Interviewer: The target is peptidyl-prolyl cis-trans isomerase C: MANKVKASHILVDKHSQAEKIHDQVTKHNFSNLAKNFSTCPSRKKGGNLGEFGRGQMVKEFDKVVFAMEVGEISKPVKTKFGYHIIMRTK

The starting binder is a nanobody: EVQLAESGGGLVEPGGSLRLSCAASGRISDYPGVGWGRQAPGKQRELVATISRGGSTDYVDSVKGRFTISRDNAKNTVYLQMNSLKPEDTAVYYCNASKLNERGAVQDSWGQGTQVTVSS

Co-folded model of the target and the binder:
Amino acid sequence: MANKVKASHILVDKHSQAEKIHDQVTKHNFSNLAKNFSTCPSRKKGGNLGEFGRGQMVKEFDKVVFAMEVGEISKPVKTKFGYHIIMRTK
Amino acid sequence: EVQLAESGGGLVEPGGSLRLSCAASGRISDYPGVGWGRQAPGKQRELVATISRGGSTDYVDSVKGRFTISRDNAKNTVYLQMNSLKPEDTAVYYCNASKLNERGAVQDSWGQGTQVTVSS
Repeated sequence: MANKVKASHILVDKHSQAEKIHDQVTKHNFSNLAKNFSTCPSRKKGGNLGEFGRGQMVKEFDKVVFAMEVGEISKPVKTKFGYHIIMRTK
Repeated sequence: EVQLAESGGGLVEPGGSLRLSCAASGRISDYPGVGWGRQAPGKQRELVATISRGGSTDYVDSVKGRFTISRDNAKNTVYLQMNSLKPEDTAVYYCNASKLNERGAVQDSWGQGTQVTVSS
């Protein structure tokens, strides 16, 4: 049985920028912050990554999102691409 | 579709240094993740150093304190300064540029490699 989640993210280059976004982010404004600040192409969809299983994302992202509760927004997560703010939606 | 060309490999004595360069075709700044991997004989290729567009670096433990990655987005070039080289650093070194697609999946580009040999 595959364990799948649905999540959105905001990707930024700098840790300080990620911290500032994390300080103001809510479930309500997440999409707008992604559209305004994310460097990932998913910004066009408000950071929505859709549904995915384990191993489909980079290791550090995968480790965090599969440990999150539904509705949770993560602290900044460092990957080789920069810093992610992750929201698990399912 | 960035093309990557590595240079600066060679034969070096233990304790010596080498500086690898990677010239990119196209804008390296479009790739939030760049790095260097290596493949020793009989082993799988492993990333050993990465640097994000924002300058955040990461290294595998075996090279920490000895290797320094840098990127020069204006020159479309990635560097790996390798100091205190050991025979176990012998490998083909590959430049890597990575970005994410709309679904967050990794898209990698790799160069053709440059040989680094550290004599025992």

How does it sit?

Designer: The structures and outcomes here are computed predictions, plausible but unverified by measurement. Numbering runs sequentially along each chain. Binder P32 in CDR1 and S98, L100 and V106 in CDR3 gather around target F81. Target K80 meets binder T50, S98 and D108, the last through a salt bridge. In CDR2, R53 pairs with target D13, and S56 hydrogen-bonds to target K78 and Y83.

Interviewer: Should the binder mutant with T50V, L100E and V106R bind worse than the parent?

Designer: Yes, far worse, by prediction. V50 still rests on target K80, but R106 brings a like charge near that lysine, and E100 puts a carboxylate against nonpolar target C40 and F81. Either charge could be responsible.

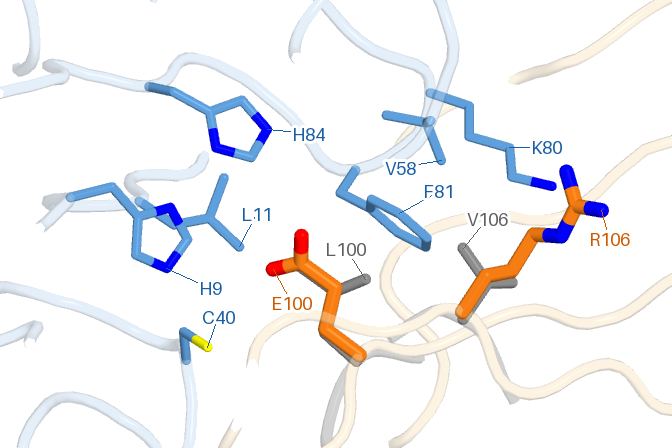
L100E and V106R near target C40, K80 and F81, with old side chains gray, new ones orange and target residues blue. Throughout, dashed lines are the polar contacts of just the one model drawn; the discussion ignores those that don't recur across predictions.

Interviewer: Is N101F worth making?

Designer: Probably not; binding is predicted to fall. This CDR3 position only grazes target C40 and P41 with either side chain, so the contacts don't explain the loss.

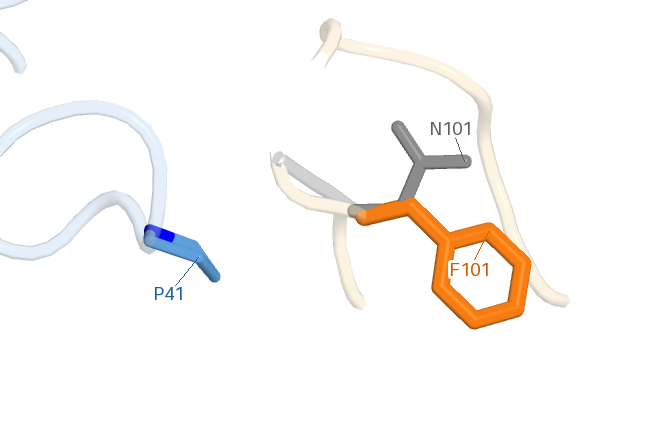
N101F beside target P41.

Interviewer: Do S98R, L100G and G104H improve or spoil binding?

Designer: They are expected to spoil it badly, leaving no reliable pose. In the parent, S98 hydrogen-bonds to target K80 and L100 lies against target C40 and F81. Arginine may crowd that patch while glycine leaves a gap.

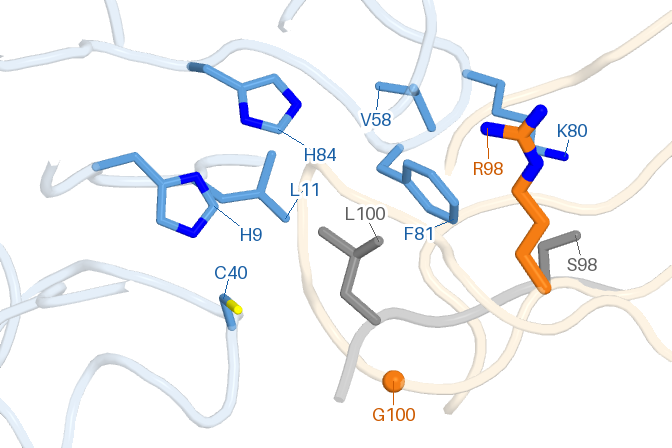
L100G and S98R laid onto the parent's pose, near target C40, K80 and F81.

Interviewer: Does L100F alone cost us anything?

Designer: Yes, a great deal of predicted binding, and the binder can't be placed with confidence. Phenylalanine is hydrophobic too, so leucine's fit against target C40 and F81 probably depends on shape.

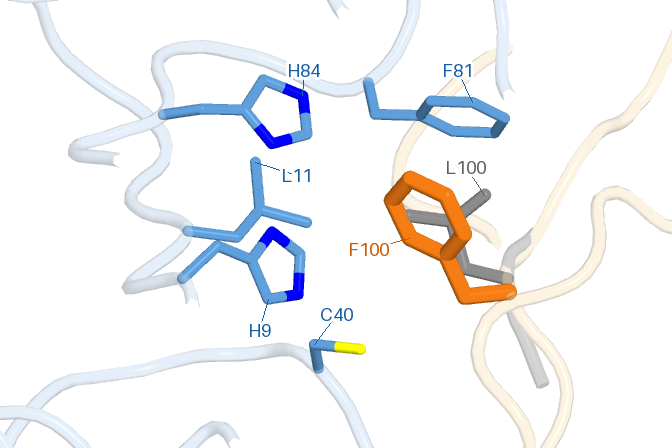
L100F among target H9, L11, C40, F81 and H84.

Interviewer: Does L100F together with I51V and N96S favor or disfavor binding?

Designer: It strongly disfavors modelled binding, and the pose is uncertain. Binder I51 and N96 hardly reach target K80 in the parent, and L100F alone is enough for such a loss.

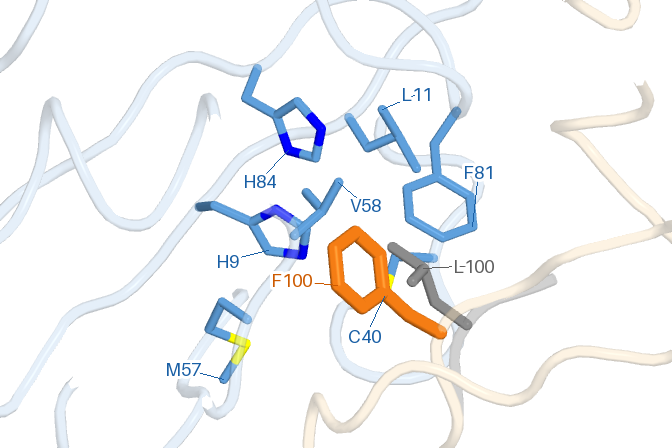
L100F near target C40, M57, V58 and F81.

Interviewer: Should L100I, E102M and R103Q bind worse than the parent?

Designer: Yes, the prediction is worse. I100 keeps target C40 and F81, M102 reaches target K45 as well as P41, and Q103 stays peripheral. Binder V106 even picks up target V58, so the contacts offer no clear cause.

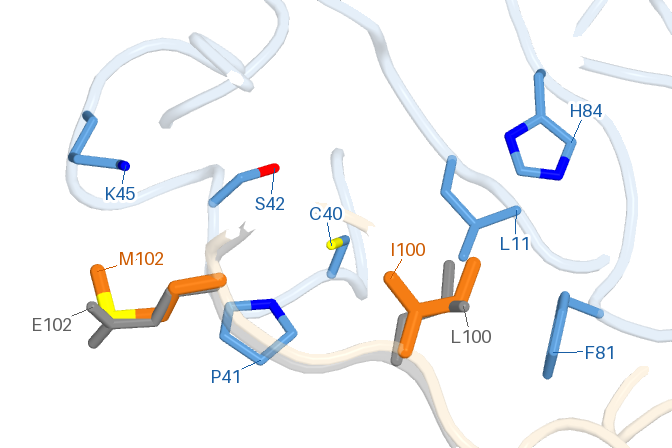
E102M and L100I near target C40, P41, K45 and F81.

Interviewer: How about I51L, S52E and G54I in CDR2? Worth it?

Designer: Probably not; predicted binding drops sharply, with no dependable pose. The parent's small S52 and G54 skim target D13, so larger residues may not fit, and glutamate could repel that aspartate.

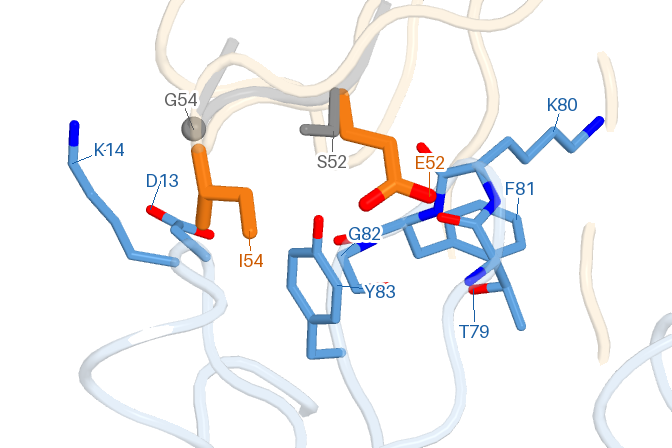
G54I and S52E laid onto the parent's pose, near target D13, K14 and K80.

Interviewer: Do I51L, N101I and G104D tend to help or harm binding?

Designer: They harm it greatly in the prediction. All three original residues touch the target only lightly, and the mutant has no trustworthy pose to reveal a cause.

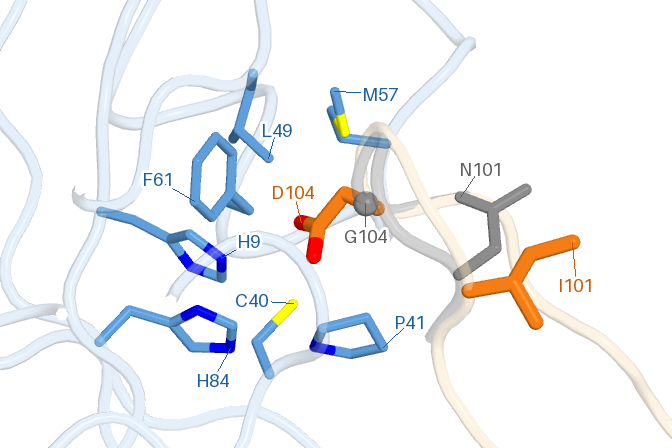
G104D and N101I near target C40, P41, L49 and M57.

Interviewer: Is there a cost to G33P, G54D and G104A?

Designer: No, predicted binding holds about level. P33 settles against target K80 and F81, and A104 against target L49 and M57, where the glycines made little contact. D54 only brushes target D13. However, binder P32 loses target F81 and binder S56 loses its hydrogen bond to target K78. These changes may cancel, and the parent stays.

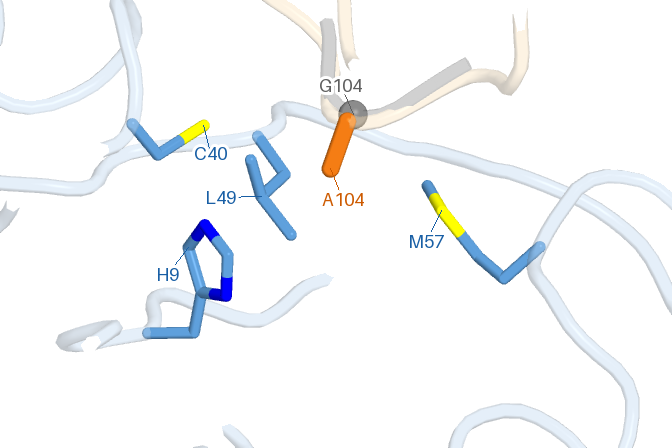
G104A near target L49 and M57.

Interviewer: Do S52Y, G54H and N101L favor or disfavor binding?

Designer: They disfavor computed binding heavily, and no pose is convincing. Two rings replace small residues near target D13, which suggests crowding, though N101L may contribute.

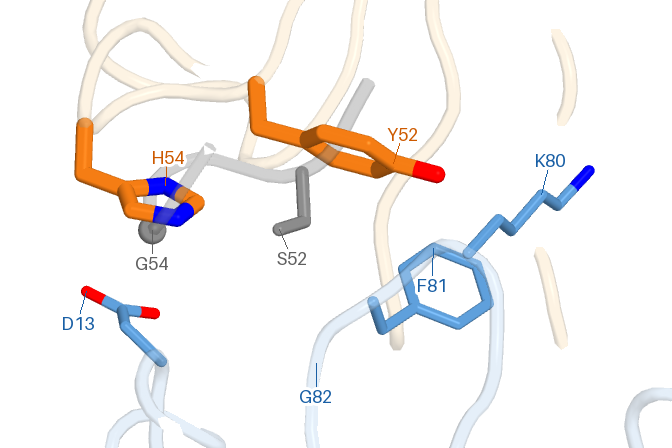
S52Y and G54H near target D13, K80, F81 and G82.

Interviewer: Should we expect weaker binding from S52G, L100V and R103Y?

Designer: Yes, much weaker is predicted, with the placement unresolved. Valine may be too short to replace leucine against target C40 and F81, but its effect isn't separated from the others.

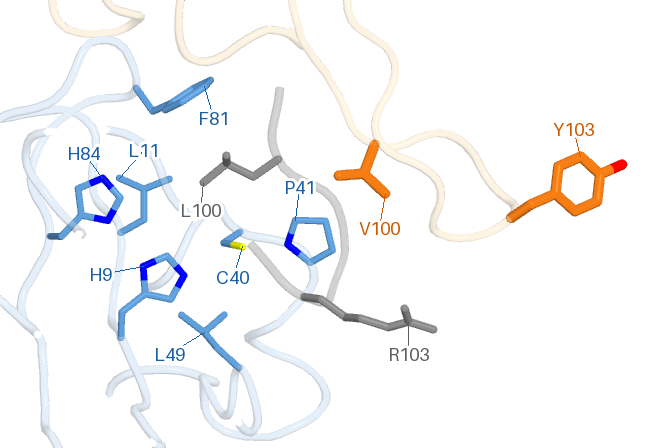
L100V and R103Y laid onto the parent's pose, near target C40, L49 and F81.

Interviewer: Is G104Q worthwhile by itself?

Designer: Probably not; a large loss is predicted, without a reliable pose. Binder G104 lies just off target L49 and M57. Glutamine may be too large or too polar there.

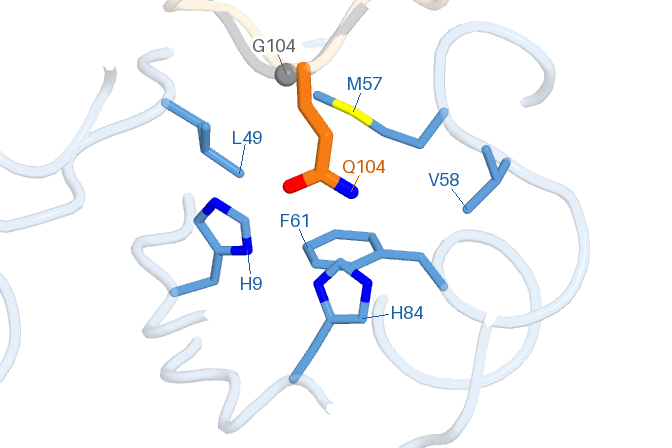
G104Q near target H9, L49 and M57.

Interviewer: Would K99L, L100S and R103W improve binding or spoil it?

Designer: They are predicted to spoil it severely, and the binder's position is unclear. A small polar serine probably can't supply leucine's contact with target C40 and F81, although the other mutations may matter too.

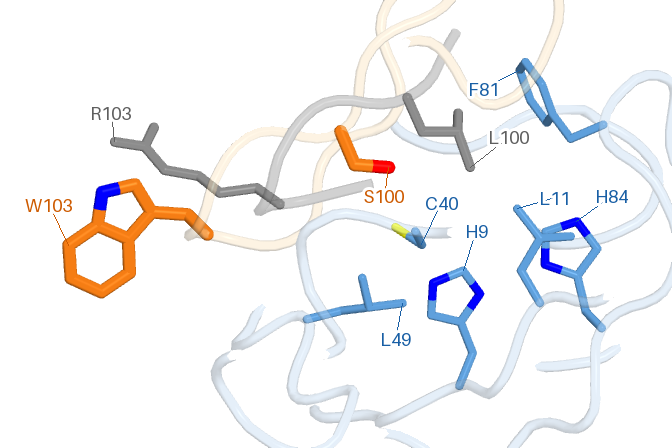
L100S and R103W near target C40, L49 and F81.

Interviewer: Do we lose anything with G33A, S98G and G104D?

Designer: Yes, much of the predicted binding. A33 gains contact with target K80 and F81, and D104 hydrogen-bonds to target H9 and S42. But G98 gives up its bond to target K80 and most contact with F81, and binder R53 no longer presses against target D13. Lost packing or a partly buried aspartate may outweigh the new bonds.

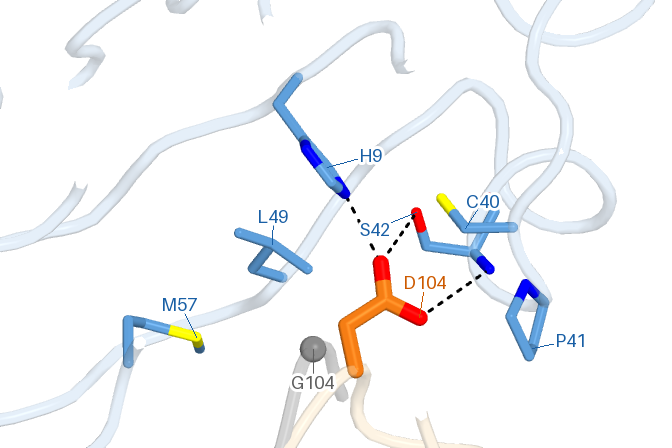
G104D near target H9, C40, S42 and L49.

Interviewer: Does K99R favor or disfavor binding?

Designer: It favors predicted binding, and this mutant becomes the parent. Lysine and arginine are both positive and both merely graze target F81 from CDR3, so those contacts leave the gain unexplained.

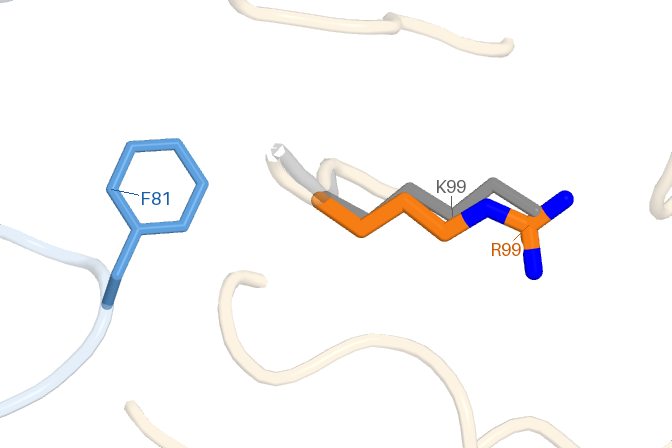
K99R beside target F81.

Interviewer: Should adding G33A, S98A and R103Y make binding worse than in that parent?

Designer: No, it is predicted to be better, and all three carry forward. A33 adds a methyl against target K80 and F81. A98 loses the hydrogen bond to target K80 but, unlike glycine, stays against F81. Y103 remains peripheral, and binder E102 loses a salt bridge the parent makes with target K44. Snug nonpolar contact may outweigh those polar losses, but no mutation is isolated.

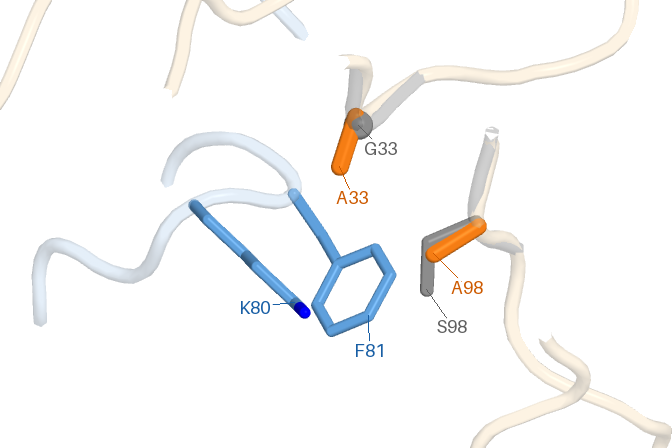
S98A and G33A beside target K80 and F81.

Interviewer: Are I28L, A105R and V106A worth adding?

Designer: Probably, yes. A gain is predicted, and they are kept. R105 lies against target Q56 and M57, where alanine had no steady contact, while the smaller A106 still meets target F81. Position 28 in CDR1 has no lasting contact either way. Binder L100 regains target C40, and binder D108 regains its salt bridge with target K80. Arginine's reach may help, but the gain belongs to the set.

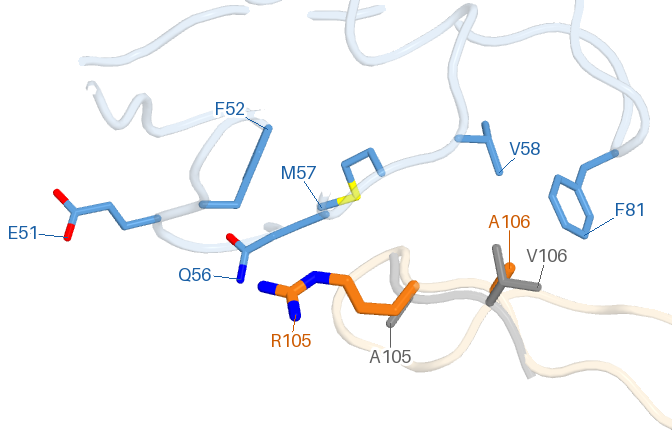
A105R and V106A near target Q56, M57 and F81.

Interviewer: Which design is best overall?

Designer: This one, predicted to bind far better than the start. It carries I28L, G33A, S98A, K99R, R103Y, A105R and V106A: EVQLAESGGGLVEPGGSLRLSCAASGRLSDYPAVGWGRQAPGKQRELVATISRGGSTDYVDSVKGRFTISRDNAKNTVYLQMNSLKPEDTAVYYCNAARLNEYGRAQDSWGQGTQVTVSS

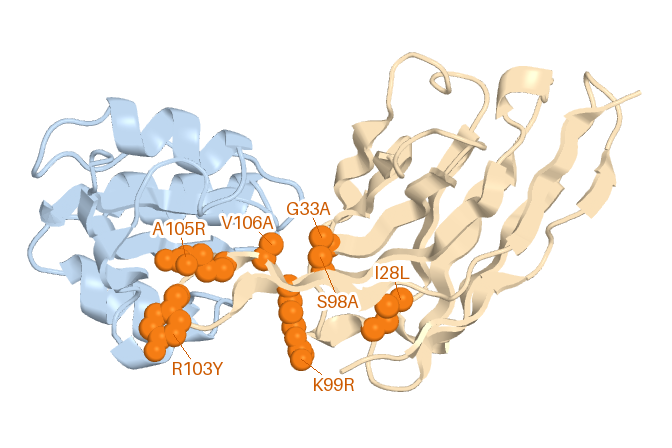
The final complex, with the target pale blue, the binder pale orange and side chains that differ from the start as orange spheres.

Interviewer: What does this target want from a binder?

Designer: The predictions favor compact nonpolar side chains around target F81: proline at binder position 32, alanines at 33, 98 and 106, and leucine at 100, which also meets target C40. Around that core, binder R53 and D108 pair with target D13 and K80, binder S56 hydrogen-bonds to target K78, and binder E102 rests on target P41. Arginine is favored at binder 99 and, with its accompanying mutations, at 105.

They argue against replacing binder L100, placing phenylalanine at 101, or putting anything larger than alanine at 104. Bulk at 52 and 54 and positive charge beside target K80 also look unfavorable, though that evidence comes only from combined mutations.